The target is a SnoaL-like domain-containing protein from Cytophagales.

Target sequence: MDSYQAKKLVTDYIEAYNRFDVAGMMAPLHDEVTFRNVAGGEVSLTTHGKAEFQAQAEQAKQYFSQREQRVTDWQIADNRVEVLIDYSAVAAMDFPNGLKTGDTLQLQGKSVFQFADGKIIAIDDIS

Starting nanobody, numbered sequentially along the chain: QVQLVESGGGLVQPGRSLRLSCAASGYTLIGLILAWYRQAPGKQRELVASILSPWLIFYADSVKGRFTISRDNGKNTVYLQMNSLKPEDTAVYYCNVYNYDYWGQGTQVTVSS

Predicted complex (target, then binder):
Amino acid sequence: MDSYQAKKLVTDYIEAYNRFDVAGMMAPLHDEVTFRNVAGGEVSLTTHGKAEFQAQAEQAKQYFSQREQRVTDWQIADNRVEVLIDYSAVAAMDFPNGLKTGDTLQLQGKSVFQFADGKIIAIDDIS
Amino acid sequence: QVQLVESGGGLVQPGRSLRLSCAASGYTLIGLILAWYRQAPGKQRELVASILSPWLIFYADSVKGRFTISRDNGKNTVYLQMNSLKPEDTAVYYCNVYNYDYWGQGTQVTVSS
């Protein structure tokens, strides 16, 4: 897969996320997609396949009234795209860490995408 | 009925590690906010770590860099990896599903020479 095609798939996924568009997030995904959140070398929040991904993505819509992943850097290699993300959101509920409904949240993260059969087959959100 | 069962606590020396597990039954953890709290004798229960999707992991300042929260949705389990344990980490550790205010019974962690 060339770098333009890889970047387009990742861009489509991120823009759909920012619109709360779960169908749009799923469109660039492989049927066997895995999603992982990786922190401190530990894997967390794992889904396998589109059905589990969809369930997680739909559930995640309740947490924020506004959300945005803004890419600040791209590293594109054969079969791998890594992005640095400035994440911002507005809370739609109270959170255990003291964040209240209406509060803004800003943080930085990294996502790693891998590809098979012209689709995103793995997403690792690293923090 | 929903159940959360913590395990992995124990008595360890300072500087050692423990891995806590919390297995859920009766519902799926997919997409939920999961947390670990702890309570030392005579202290209020405090949030240690929480995880929500996609990137929202919080750690208390006292444990940041030493503890890691994670989950395995296929096993319906949340974990707390506790490295470089200190006597100040001595407490009962509770697993929590924040969305529904579900709590486990707790597991004791004691860090002592």

All structures and outcomes here are predictions, with no binding measurements behind them.

What does I33T do in the binder's CDR1, where I33 nestles against the target's Y63, M93, F95 and P96? The mutant ranks far lower than the starting design and cannot be placed reliably on the target. Threonine is probably too small and polar for this hydrophobic cluster.

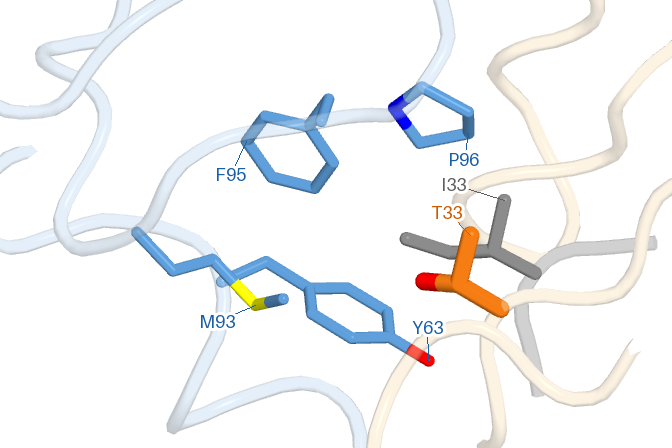
I33T beside the target's Y63, M93, F95 and P96, with the old side chain gray, the new one orange and target residues blue. The close-ups each come from a single predicted structure, whose polar contacts are dashed; the description keeps to bonds found in a majority of the models.

How does S50I fare in CDR2, where serine only grazes the target's P96? The modelled interface deteriorates. Isoleucine rests against P96, but binder I33 loses that contact and the salt bridge from binder R19 to target E42 disappears. The bulkier residue may displace its neighbour.

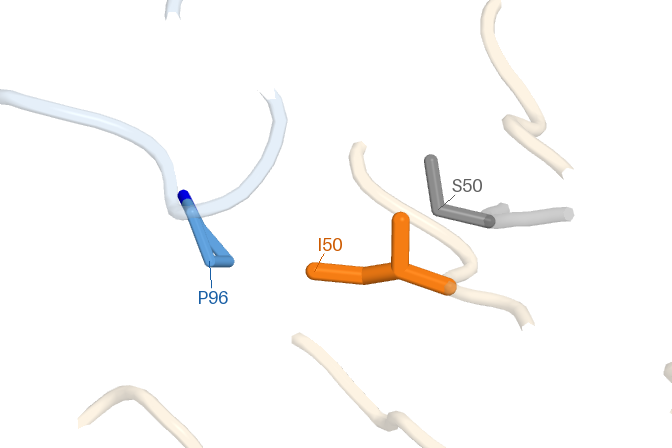
S50I beside the target's P96.

What about I57A, at a CDR2 residue that brushes the target's N37, A39 and S127? It underperforms badly in silico. Alanine keeps only a faint contact with A39, and the R19 salt bridge is again lost. Such light contacts hardly explain the drop; isoleucine may help support the loop.

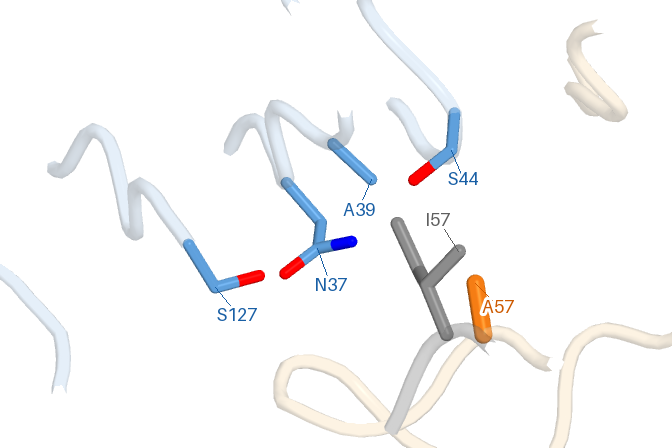
I57A with the target's N37, A39, S44 and S127.

What follows from L56I+Y98W? In CDR2, L56 touches the target's F64 and L105; in CDR3, Y98 lies along target residues M93 to P96 and hydrogen-bonds to the D94 backbone. The modelled interface improves, and this mutant becomes the incumbent, the best design so far. I56 adds target Y87 to its contacts, while W98 keeps the hydrogen bond and covers F95 and P96. Either swap could be improving the hydrophobic fit.

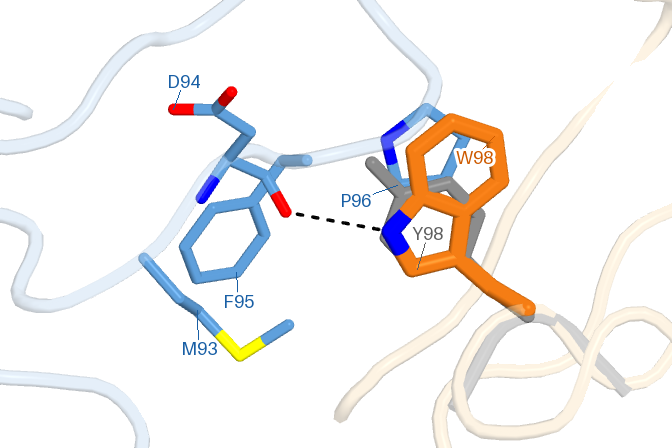
Y98W with the target's M93, D94, F95 and P96.

How does N99Q compare, given that this CDR3 asparagine hydrogen-bonds to the target's Y63? It ranks lower than the incumbent. Glutamine merely skims Y63 and M93, and the bond is gone, suggesting that its extra carbon puts the amide out of position.

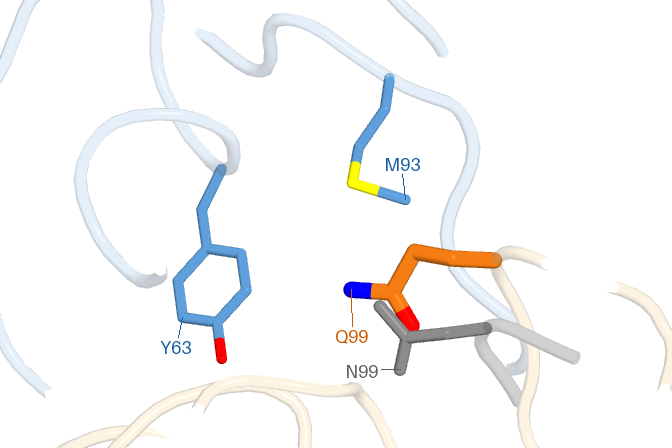
N99Q near the target's Y63 and M93.

What comes of L32M+S50A? In the incumbent, CDR1's L32 lightly touches the target's Q59 and Y63, and S50 now rests against target P96. The pair underperforms in silico. Methionine settles against Q59, but alanine scarcely reaches P96, and binder L52 loses the target's Y63 and F64. Looser CDR2 packing may be responsible, though this mutant cannot separate the swaps.

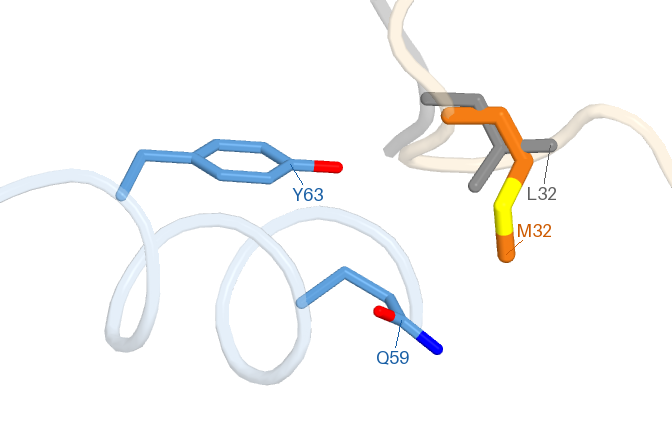
L32M beside the target's Q59 and Y63.

And S50Q, replacing the same serine beside the target's P96? The modelled interface deteriorates. Glutamine touches both P96 and N97 on the target and hydrogen-bonds to the N97 backbone. The contacts do not explain the result, and show that a new hydrogen bond need not make a better design.

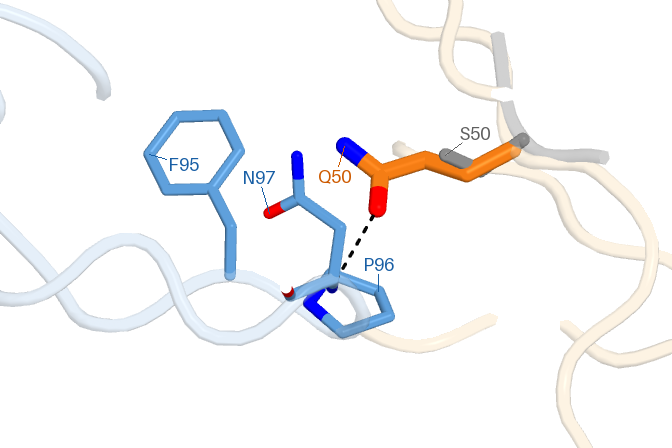
S50Q with the target's F95, P96 and N97.

Where does W55D+W98Y land? CDR2's W55 lies against the target's Q69, I85, Y87, G109, K110 and D125 and hydrogen-bonds to the K110 backbone, while W98 engages target D94 to P96. The mutant ranks far lower, with no dependable binding arrangement predicted. Since the starting design accommodates Y98, W55D is the likelier cause: it trades a broad ring for a small negative group near the acidic D125.

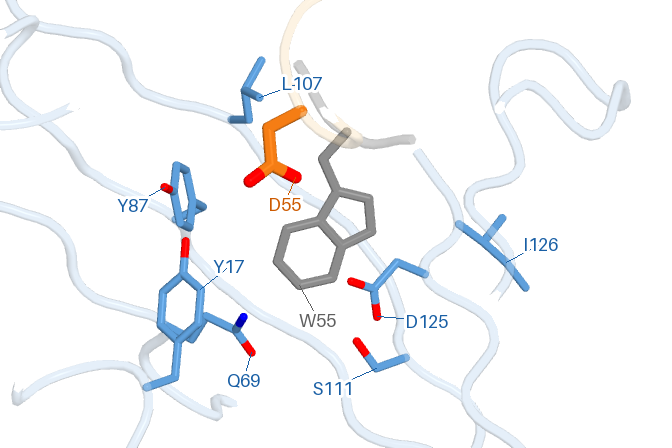
W55D among the target's Y17, Q69, Y87, L107, S111, D125 and I126.

What happens with P54A, where the CDR2 proline touches the target's F35, N37 and D125 and its backbone hydrogen-bonds to S127? It outperforms the incumbent in silico and takes its place. Alanine keeps all of these except F35, and neighbouring W55 gains a hydrogen bond to the target's I126 backbone. Some packing elsewhere is lost, but removing the rigid ring may let the loop settle better against the target's strands.

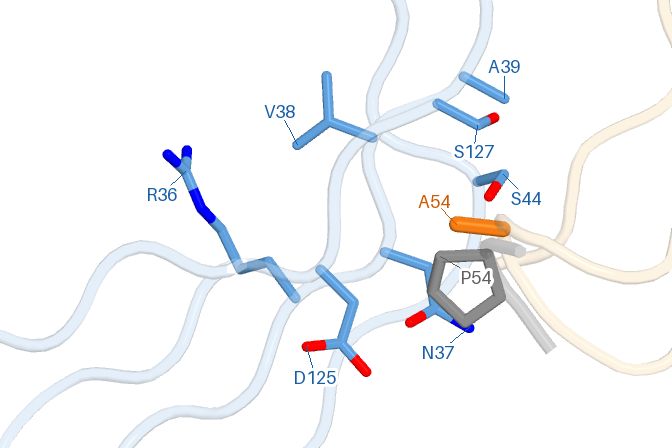
P54A with the target's R36 to A39, S44, D125 and S127.

What is the effect of S53G+F58Y in CDR2, where S53 grazes the target's N37 and F58 leans on its N97? The mutant ranks higher and is the new incumbent. Both positions keep their contacts, while binder A54, T68 and R71 gain contacts with target I126, E42 and T46, respectively. Glycine may ease the turn, or tyrosine's hydroxyl may suit the polar surroundings; neither swap is tested alone.

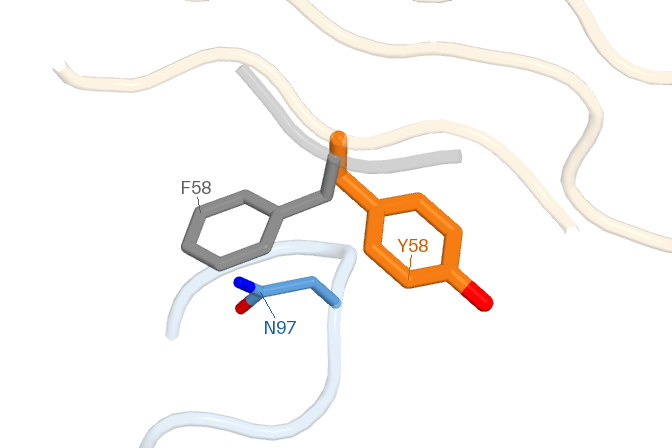
F58Y beside the target's N97.

How does I30Y behave in CDR1, where isoleucine spans the target's helical residues E52, A55 and Q56? The modelled interface deteriorates. Tyrosine touches and hydrogen-bonds to E52 but gives up A55 and Q56. A compact aliphatic side chain seems to fit this helix better than a long ring.

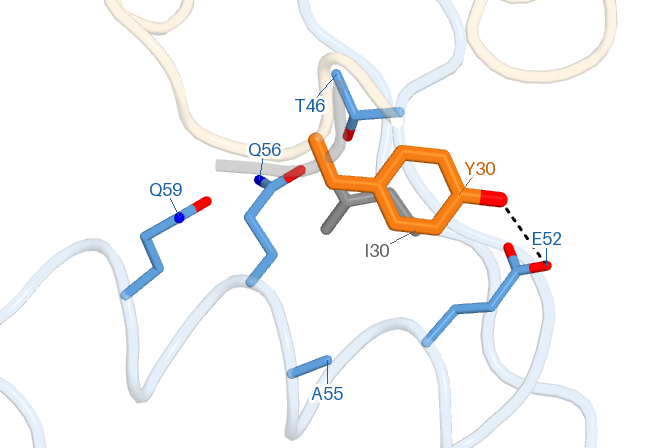
I30Y with the target's T46, E52, A55, Q56 and Q59.

What do L52F+I56L do together in CDR2, with L52 touching the target's Y63 and I56 its F64 and L105? They underperform in silico. L56 keeps the same partners, but F52 turns to the target's F95 and N97, and binder A54 loses its hold on target N37, I126 and S127. The larger ring may shift the loop, although the return to leucine could also contribute.

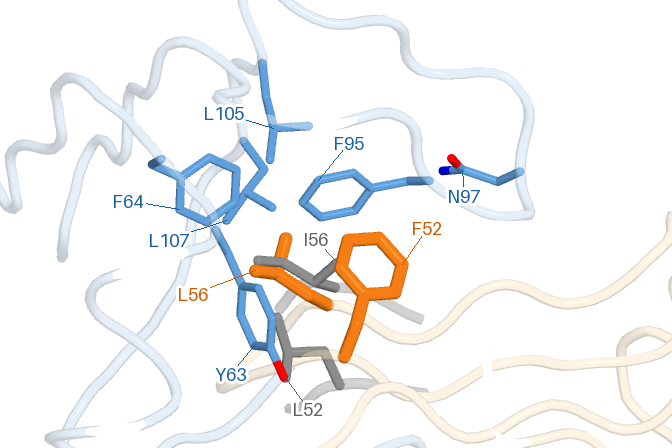
I56L and L52F with the target's Y63, F64, F95, N97, L105 and L107.

What of G53R, at the glycine that just reaches the target's N37? This mutant ranks far lower. Arginine makes only glancing contact with the target's F35, N37 and Q56, while binder A54 loses target D125 and I126, and W55 loses target K110. A long, charged side chain probably disturbs the turn that positions them.

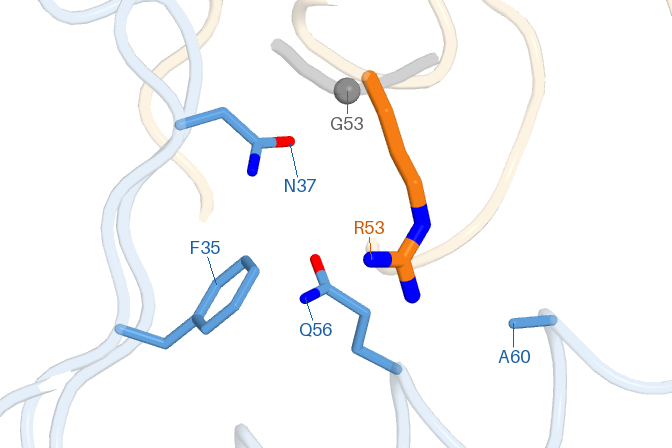
G53R near the target's F35, N37, Q56 and A60.

How does I33V+N99V turn out, when I33 touches the target's Y63, F95 and P96 and N99 hydrogen-bonds to that same Y63? The modelled interface deteriorates sharply, leaving no trustworthy placement. Valine is shorter than isoleucine and cannot form asparagine's side-chain hydrogen bond, so either swap, or both, may undo the grip around Y63.

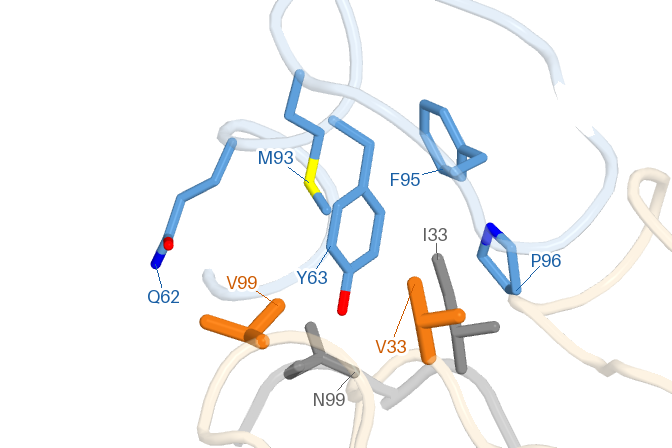
I33V and N99V with the target's Q62, Y63, M93, F95 and P96.

What does I33L make of the same contacts with the target's Y63, F95 and P96? It ranks about level with the incumbent, which stays. Leucine keeps all three and adds a backbone hydrogen bond to Y63, though binder S50 loses P96. Hydrophobic bulk appears to matter more here than exact branching.

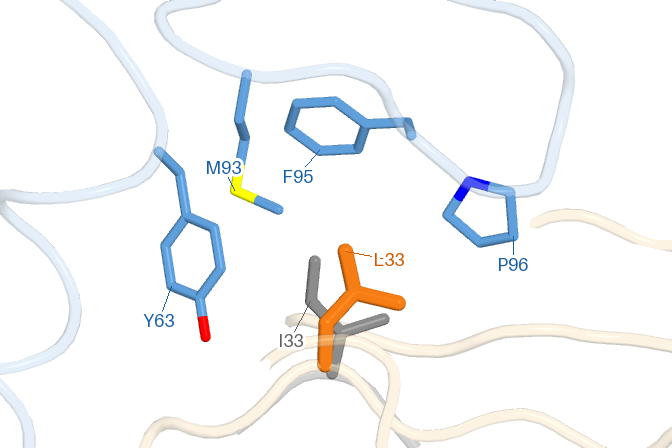
I33L among the target's Y63, M93, F95 and P96.

What does S50A do alone, at the serine resting against the target's P96? It underperforms by a wide margin in silico. Alanine hardly reaches P96, binder A54 loses target I126 and its hydrogen bond to S127, and W55 loses target I85. As isoleucine and glutamine also rank lower, serine's combination of small size and a hydroxyl may help hold CDR2 in place.

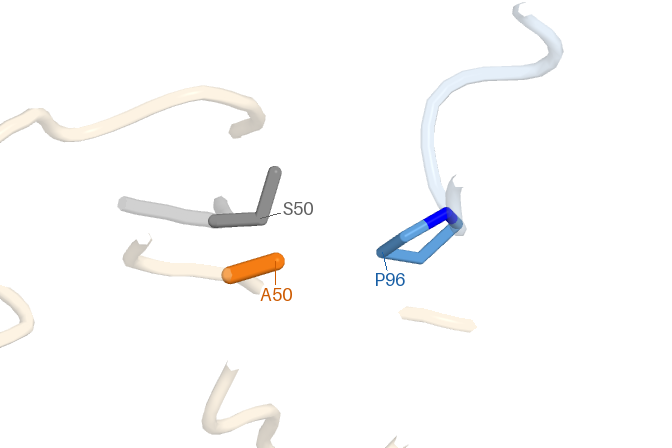
S50A beside the target's P96.

The best design carries S53G+P54A+L56I+F58Y+Y98W. It ranks far higher than the start, and its interface is predicted with confidence.

Final sequence: QVQLVESGGGLVQPGRSLRLSCAASGYTLIGLILAWYRQAPGKQRELVASILGAWIIYYADSVKGRFTISRDNGKNTVYLQMNSLKPEDTAVYYCNVWNYDYWGQGTQVTVSS

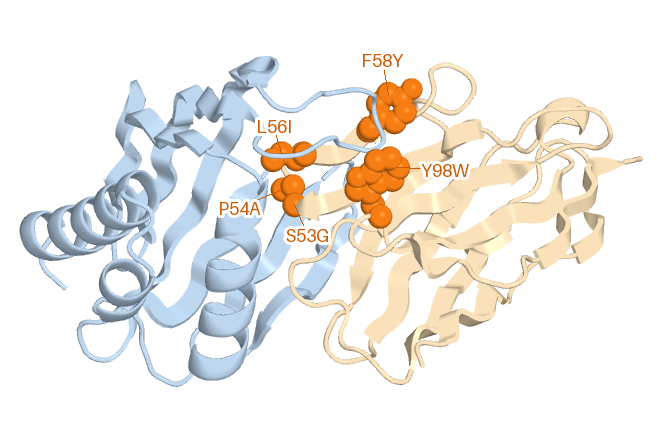
The final complex, with the target pale blue, the binder pale orange and side chains that differ from the start as orange spheres.

Against this target, the predictions favor hydrophobic coverage of two areas. Around the target's Y63, F95 and P96, the binder needs isoleucine or leucine at 33, an aromatic residue at 98 and asparagine at 99 to hydrogen-bond to Y63. On the target's strands around I85, Y87 and D125, it needs the broad ring of W55, with I56 alongside reaching target F64 and L105. Small residues at binder positions 53 and 54 appear to help seat this loop.

The predictions also favor keeping the binder's I30, S50, L52 and I57, with an aromatic residue at 58 beside target N97. Binder framework residues R19, T68, R71 and N73 complete the modelled interface along target E42 to T46. Avoid shrinking 33, 55 or 57, lengthening 99, replacing the serine at 50, or adding bulk at 30 or 53, even where a swap offers a new hydrogen bond.